# Mutating a helical minibinder against a DksA/TraR zinc finger protein

The target was a DksA/TraR C4-type zinc finger domain-containing protein from the Terrabacteria group. Its site combined a hydrophobic patch in the zinc finger region with the partly greasy, partly charged face of two long helices.

Target sequence: MEATKISELRRALEQRQTEIQAEVDRMGDEIRSIGQDQGDEKGSLGNHFAEDGTNVTEAERLSTIGDDLREVLAQIEGAIGRLDDGTYGACQRCGKPINPERLEAFPYVAYDIDCQTILERENALRAGR

Starting binder, 84 residues in four helices: SEERRERIRPAFEKLLARFEALLAEMERSGHPRAEEARGYYEKAEKMVEEPDFDSEDIIDVLKKLGKALGGSPAELEIIFIRAR

Predicted starting complex, target first:
Amino acid sequence: MEATKISELRRALEQRQTEIQAEVDRMGDEIRSIGQDQGDEKGSLGNHFAEDGTNVTEAERLSTIGDDLREVLAQIEGAIGRLDDGTYGACQRCGKPINPERLEAFPYVAYDIDCQTILERENALRAGR
Amino acid sequence: SEERRERIRPAFEKLLARFEALLAEMERSGHPRAEEARGYYEKAEKMVEEPDFDSEDIIDVLKKLGKALGGSPAELEIIFIRAR
């Protein structure tokens, strides 16, 4: 890959990383706001079962989204590291080149489609099936 | 709202176009996952064309499509965040 293309791709990945981190921070602020509102609304806390379930469910949903975004941040960091190593576009399981169409669709992937399929199948079987 | 749907629809359509090129290649190579991915692709494509589409439903289908294509959910983060 040309040095100019590596530099441009690295910059795009870093910009995306910044954008996603901002969303993670925003969700953290929202979760803290939910906890603060829960403590301040004494009158509406009369039915603790219904309110606890509603606020806890919303906070859990936001936390799950945040965890997904942190996983994406980790994938972006991995892709940037591979650009720095000169291994971007090589499958991290088998070493073969990753199809360019696949990299256009998923710039952060570490595996070609066959290796990704194997890993997903292995994970599904390990999850108790 | 209709204004929000008008802003989001082009992003969904652009994402589908990017996935279609990869899906078509998987179909040509006879990859075992291609049939499942085509099903999700067509479902999402139909949903995006509806004038009152539900962005959360489309995102759920797009996540399944991305997973069937063996990809990262990262390309969906903007749509996913805005739907929630």

At the start, binder helix 1 and the end of helix 3 lay around target Phe106, while helix 4 reached target Met27, Leu69 and Val72. All structures and binding outcomes here were predicted by computer, not measured. Mutations always refer to the binder.

## Leu22 to Ala, Met26 to Arg, Glu75 to Thr, Glu77 to Lys

Leu22 rested on target Glu101, Arg102, Ala105 and Phe106, and Met26 on target Ile113; both glutamates were peripheral. The combination was predicted to be severely damaging. No reliable binding pose emerged, possibly because two hydrophobic contacts were removed together.

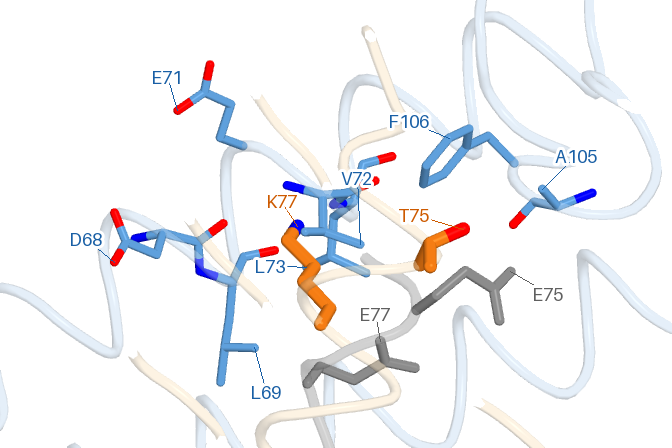
Glu75 to Thr and Glu77 to Lys, overlaid on the earlier pose near target Leu69 and Phe106, with old side chains gray, new ones orange and target residues blue. Here and below, any dashes link polar atoms that lie close in one sampled model; the text counts only contacts that most of the models share.

## Arg33 to Val, Ala74 to Ser, Glu75 to Leu

Arg33 hydrogen-bonded to target Thr117 and paired with target Glu120. Ala74 touched target Val72, and Glu75 skimmed the target's Phe106 loop. This variant was expected to be a weaker binder. Ser74 hydrogen-bonded to target Gln75 and Leu75 met target Phe106, but these gains apparently could not offset losses that included both of Arg33's polar links.

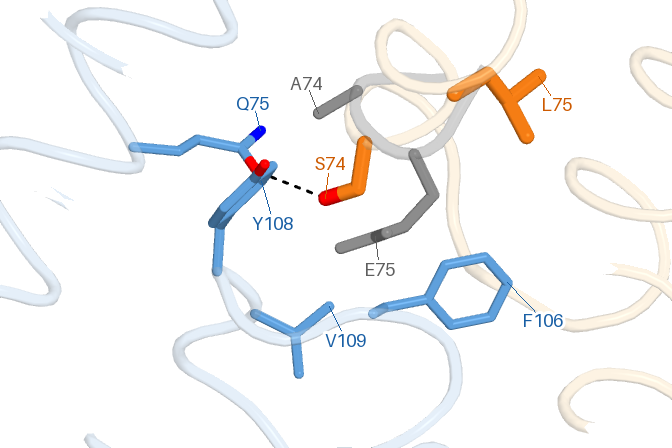
Glu75 to Leu and Ala74 to Ser near target Gln75 and Phe106, with the old binder overlaid on the new pose.

## Arg18 to Tyr, Ala74 to Ile, Ile78 to Trp, Arg84 to Gln

Arg18 grazed target Glu104, Ala105 and Pro107, and Ile78 grazed target Arg16. Ala74 sat against target Val72, and Arg84 against the like-charged target Arg61. Much weaker binding was predicted, and the complex could not be modelled with confidence. Two bulkier side chains on helix 4 may have crowded the interface.

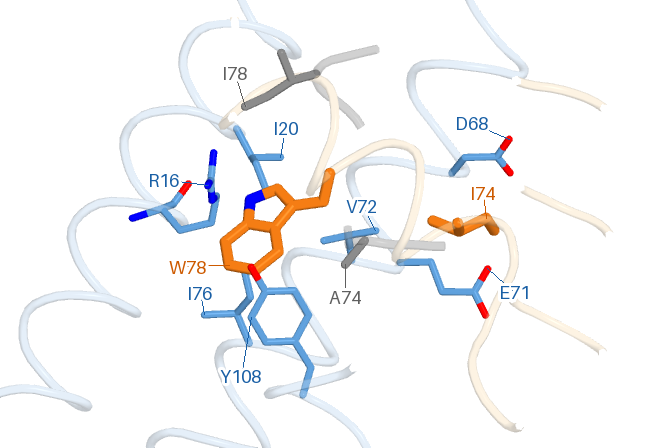
Ile78 to Trp and Ala74 to Ile, overlaid on the earlier pose near target Arg16, Ile20 and Val72.

## Phe19 to Leu, Arg33 to Pro, Gly70 to Trp

Phe19 contacted target Phe106, Arg33 held target Thr117 and Glu120, and Gly70's backbone hydrogen-bonded to target Arg102. These mutations were predicted to be highly damaging, leaving no credible pose. Proline can disrupt a helix, and tryptophan may not fit a turn built around glycine.

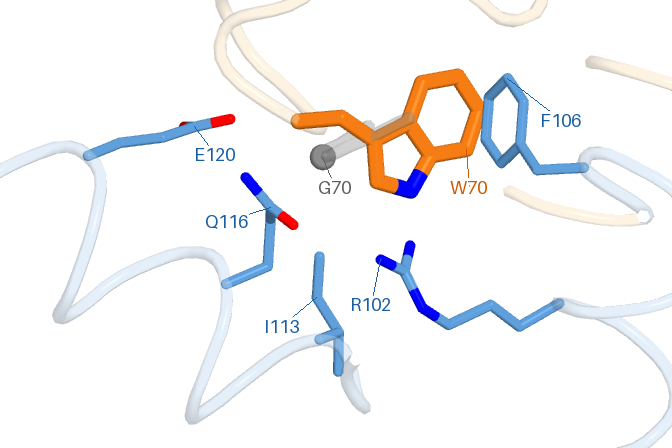
Gly70 to Trp, overlaid on the earlier pose near target Arg102, Phe106 and Ile113.

## Gly70 to Asp, Glu75 to Val, Glu77 to Arg, Phe80 to Trp

Of these four residues, only Gly70 made a firm contact, with target Arg102. The variant was expected to be a far weaker binder, and its placement was uncertain. A second setback involving Gly70 suggested that the turn needed glycine's flexibility, although neither variant isolated that position.

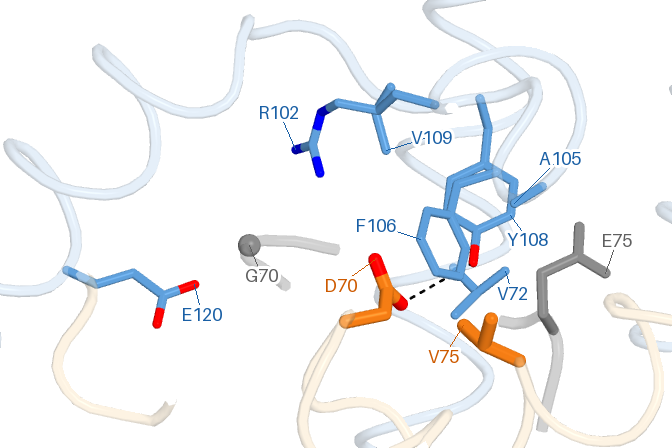
Glu75 to Val and Gly70 to Asp near target Arg102, Phe106 and Tyr108.

## Arg18 to Lys

Arg18 made only glancing contact with target Glu104, Ala105 and Pro107. This conservative mutation was predicted to be advantageous, and the variant became the running best. Lys18 settled against target Glu104 and Ala105, while distant Ile78 reached target Arg16. The slimmer side chain probably fitted better while keeping a positive charge beside the glutamate.

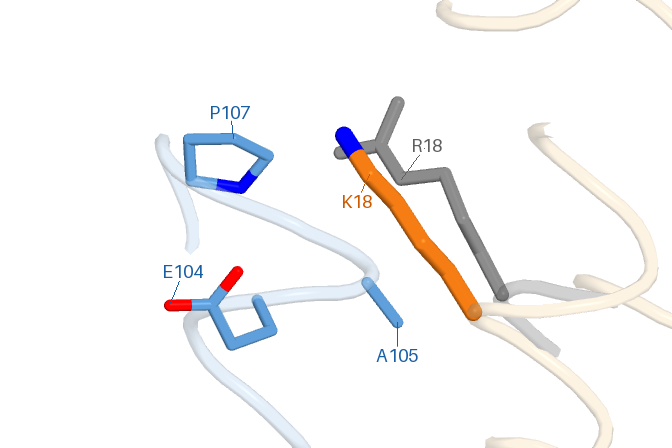
Arg18 to Lys beside target Glu104, Ala105 and Pro107.

## Leu22 to Ile, Ala74 to Leu, Arg84 to Met

Leu22 covered target Glu101, Arg102, Ala105 and Phe106, Ala74 touched target Val72, and Arg84 now formed a salt bridge with target Glu23. The set was predicted to be very damaging. The binder shifted: Ile22 kept only target Arg102 and Phe106, Leu74 hardly reached the valine, and Met84 made no lasting contact. Poorer packing and the lost charge pair probably both contributed.

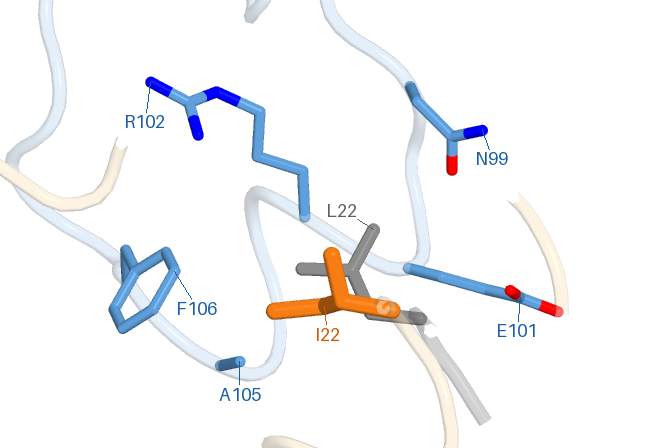
Leu22 to Ile near target Glu101, Arg102, Ala105 and Phe106.

## Leu22 to Gln, His31 to Phe, Ile81 to Phe, Arg84 to Asp

Leu22 lay by target Phe106, His31 on target Ile113, and Ile81 on target Glu23 and Leu69; Arg84 paired with the same glutamate. A much weaker binder was expected, and no dependable pose was found. Plausibly, Gln22 was too polar for its patch and Asp84 turned attraction into repulsion.

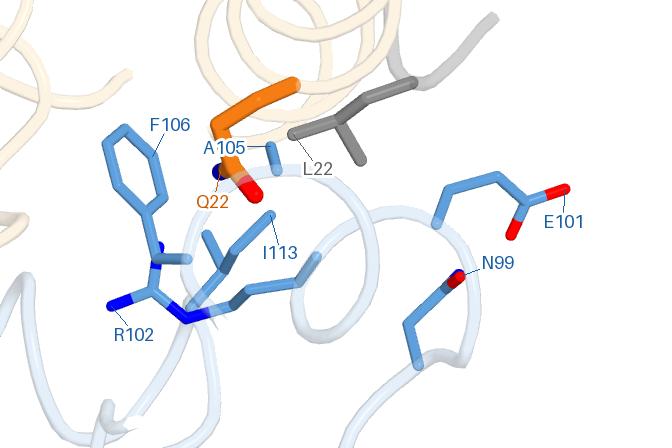
Leu22 to Gln near target Arg102, Ala105 and Phe106.

## Phe19 to Gln, Leu22 to Tyr, Glu56 to Leu

Phe19 and Leu22 shared the patch around target Ala105 and Phe106, whereas Glu56 had no persistent partner. This variant was expected to be a stronger binder and became the running best, retaining Lys18.

Gln19 still touched target Phe106, and Tyr22 lay across target Glu101, Arg102 and Phe106. Helix 3 gained a new foothold: Leu56 packed against target Arg61 and made a backbone hydrogen bond with it, Asp57 and Asp60 formed salt bridges to that arginine, and Ile59 met target Ile65. This larger interface may explain the gain, though no single mutation could be credited.

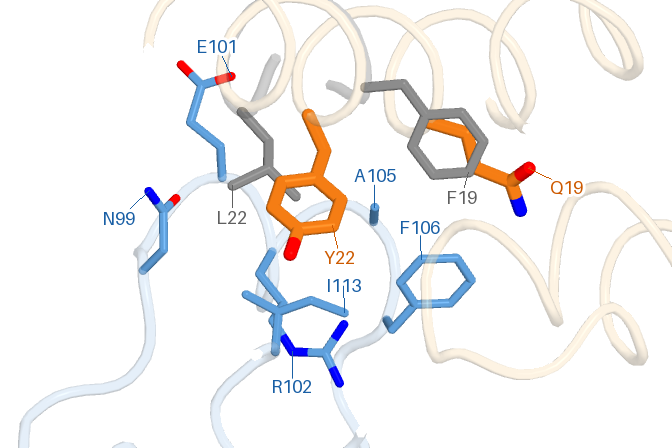
Leu22 to Tyr and Phe19 to Gln near target Glu101, Arg102 and Phe106.

## Ala21 to Pro, Asp57 to Lys, Glu77 to Ser, Ile81 to Leu

Ala21 brushed target Glu101, Asp57 paired with target Arg61, Glu77 sat near the like-charged target Asp68, and Ile81 touched target Ile65. Together the mutations were predicted to be damaging. Ser77 reached target Leu69 and Leu81 added target Met27, but Lys57 lost the salt bridge and Ile59 left target Ile65. Charge reversal and a proline within helix 1 were the likeliest causes.

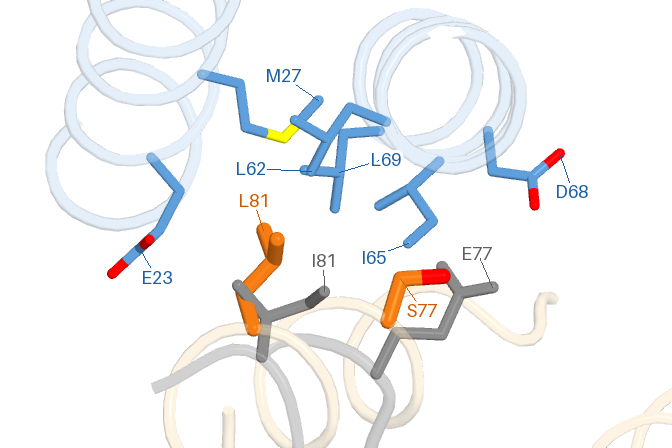
Ile81 to Leu and Glu77 to Ser near target Met27, Ile65 and Leu69.

## Tyr22 to Val, Lys63 to Tyr, Arg84 to Ser

Tyr22 spanned target Glu101, Arg102 and Phe106. Lys63 paired with target Asp68, and Arg84 now with target Glu30 and Glu58. The variant was expected to be a far weaker binder. Val22 and Tyr63 scarcely reached the target, and Ser84 had no stable partner. Valine was probably too short, and neither neutral replacement could sustain a salt bridge.

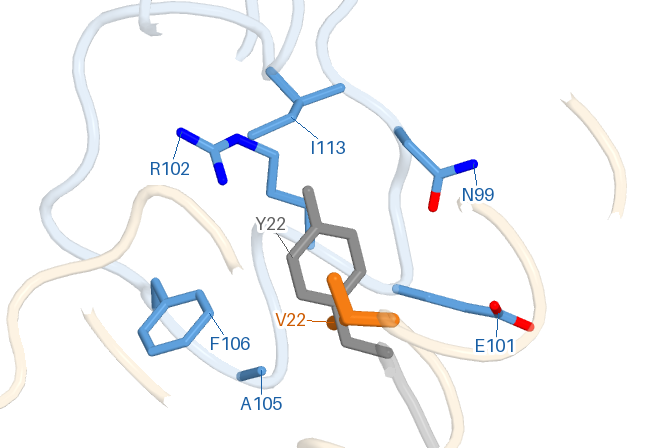
Tyr22 to Val near target Glu101, Arg102 and Phe106.

## Phe80 to Ala

Phe80 had no consistent contact with the target. Truncating it was predicted to be damaging. Ala80 made no contact either, but Lys18, Leu56 and Ile59 each lost an interaction. The ring may have supported the binder's own fold, holding other residues in position.

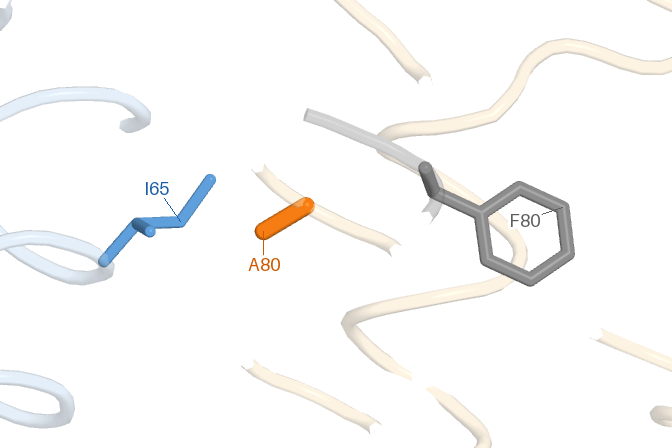
Phe80 to Ala near target Ile65, with the old binder overlaid on the new pose.

## Ala11 to Glu, Ala21 to Gly, Lys63 to Arg, Glu77 to Ser

Ala11 was clear of the target, and Ala21 brushed target Glu101. Lys63 paired with target Asp68, which Glu77 also approached. These mutations were predicted to be advantageous, and all four passed into the running best.

Arg63 kept the salt bridge and added packing on target Ile65, while Ser77 removed a likely repulsion. Glu11 and Gly21 only grazed the target. Elsewhere, Lys18 formed a salt bridge with target Glu104, and Leu56 traded its hydrogen bond for contacts with target Leu62 and Ile65. Ser77 had also appeared in a less favorable variant, so its own contribution remained uncertain.

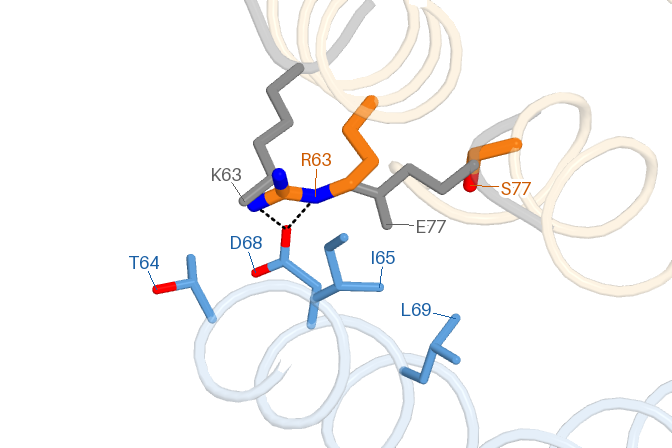
Lys63 to Arg and Glu77 to Ser near target Ile65 and Asp68.

## Arg4 to Lys, Ala17 to Glu, Ala83 to Leu

None of these residues engaged the target steadily. The variant was expected to be a much weaker binder. The replacements also stayed off the target, yet Lys18 lost its salt bridge and Leu56 left target Leu62 and Ile65. Direct contacts did not explain these distant effects.

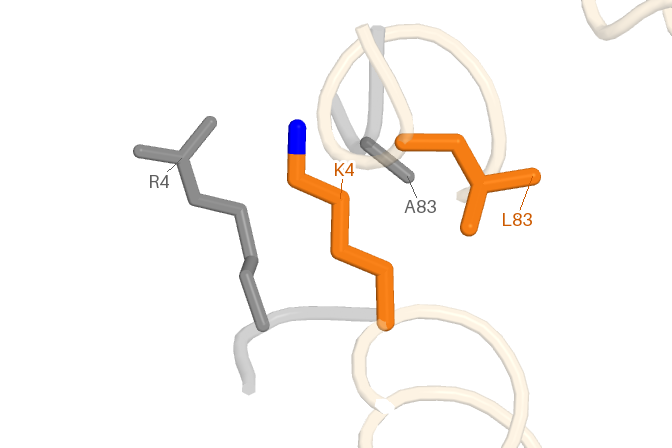
Arg4 to Lys and Ala83 to Leu, with the old binder overlaid on the new pose and no target residue near enough to draw.

## Arg63 to Lys, Arg82 to Gln, Arg84 to Lys

All three arginines formed salt bridges: Arg63 with target Asp68, Arg82 with target Glu19, and Arg84 with target Glu30 and Glu58. Replacing them was predicted to be damaging. Lys63 kept its bridge but lost target Ile65, while Gln82 and Lys84 made no bridges. Arginine's reach and broad charged group seemed to matter beyond charge alone.

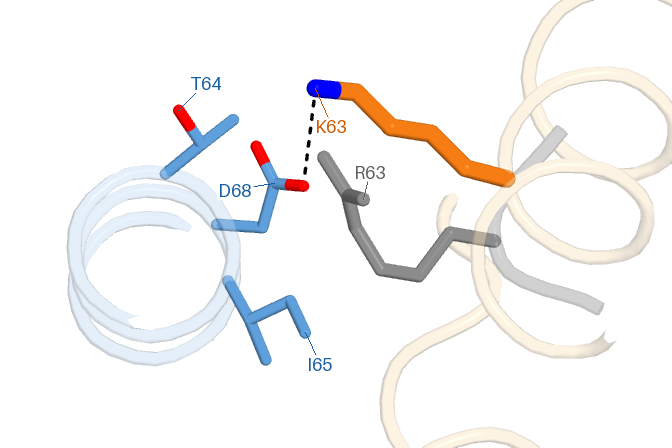
Arg63 to Lys beside target Thr64, Ile65 and Asp68.

## Gly66 to Lys

Gly66, in helix 3, lay just within reach of target Phe106. This mutation was predicted to be severely damaging. Lys66 packed against the ring, but Lys18 lost target Glu104 and Leu56 lost target Leu62. The long side chain probably took up room needed for a close fit.

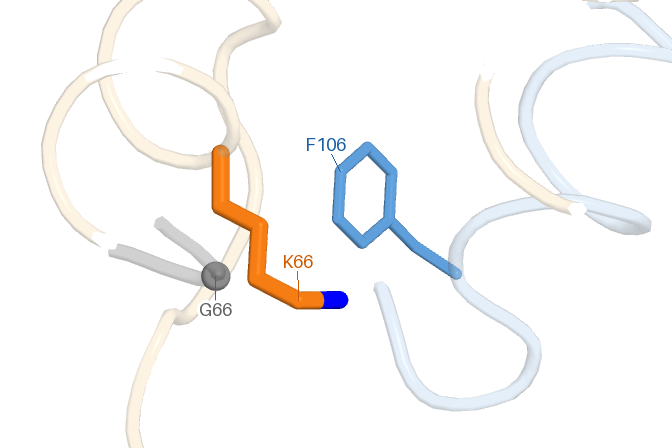
Gly66 to Lys beside target Phe106.

## What the target favored

The best design overall carried Glu11, Lys18, Gln19, Gly21, Tyr22, Leu56, Arg63 and Ser77. It was expected to be a far stronger binder than the starting design, with a confidently modelled interface.

Final sequence: SEERRERIRPEFEKLLAKQEGYLAEMERSGHPRAEEARGYYEKAEKMVEEPDFDSLDIIDVLRKLGKALGGSPAELSIIFIRAR

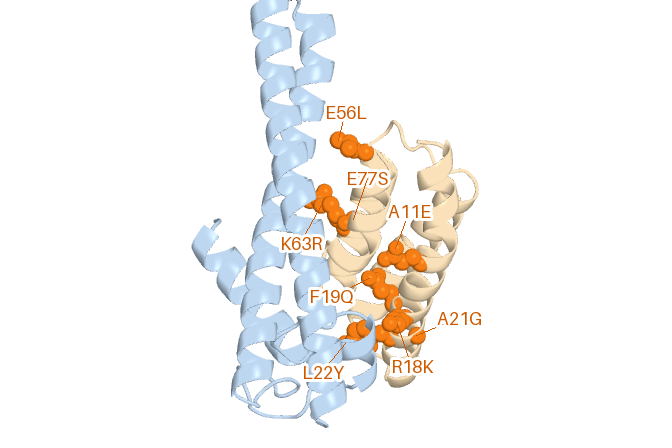
The final complex, with the target pale blue, the binder pale orange and side chains differing from the start as orange spheres.

Around target Arg102 and Phe106, the predictions favored a broad side chain at binder position 22, lysine at 18, and glycines at 66 and 70, where space appeared limited. Along the target's long helices, they favored hydrophobic Leu56, Ile59, Ile78 and Ile81, with a small residue at 74 against target Val72.

The preferred charges complemented their surroundings: Asp57 and Asp60 faced target Arg61, while arginines at 33, 63, 82 and 84 met target carboxylates. Most of these preferences were inferred from combined mutations and modelled contacts.

The predictions argued against shortening residue 22, adding bulk near target Phe106 at position 66, breaking salt bridges, placing proline in helices, or trimming Phe80 merely because it lacked a direct contact.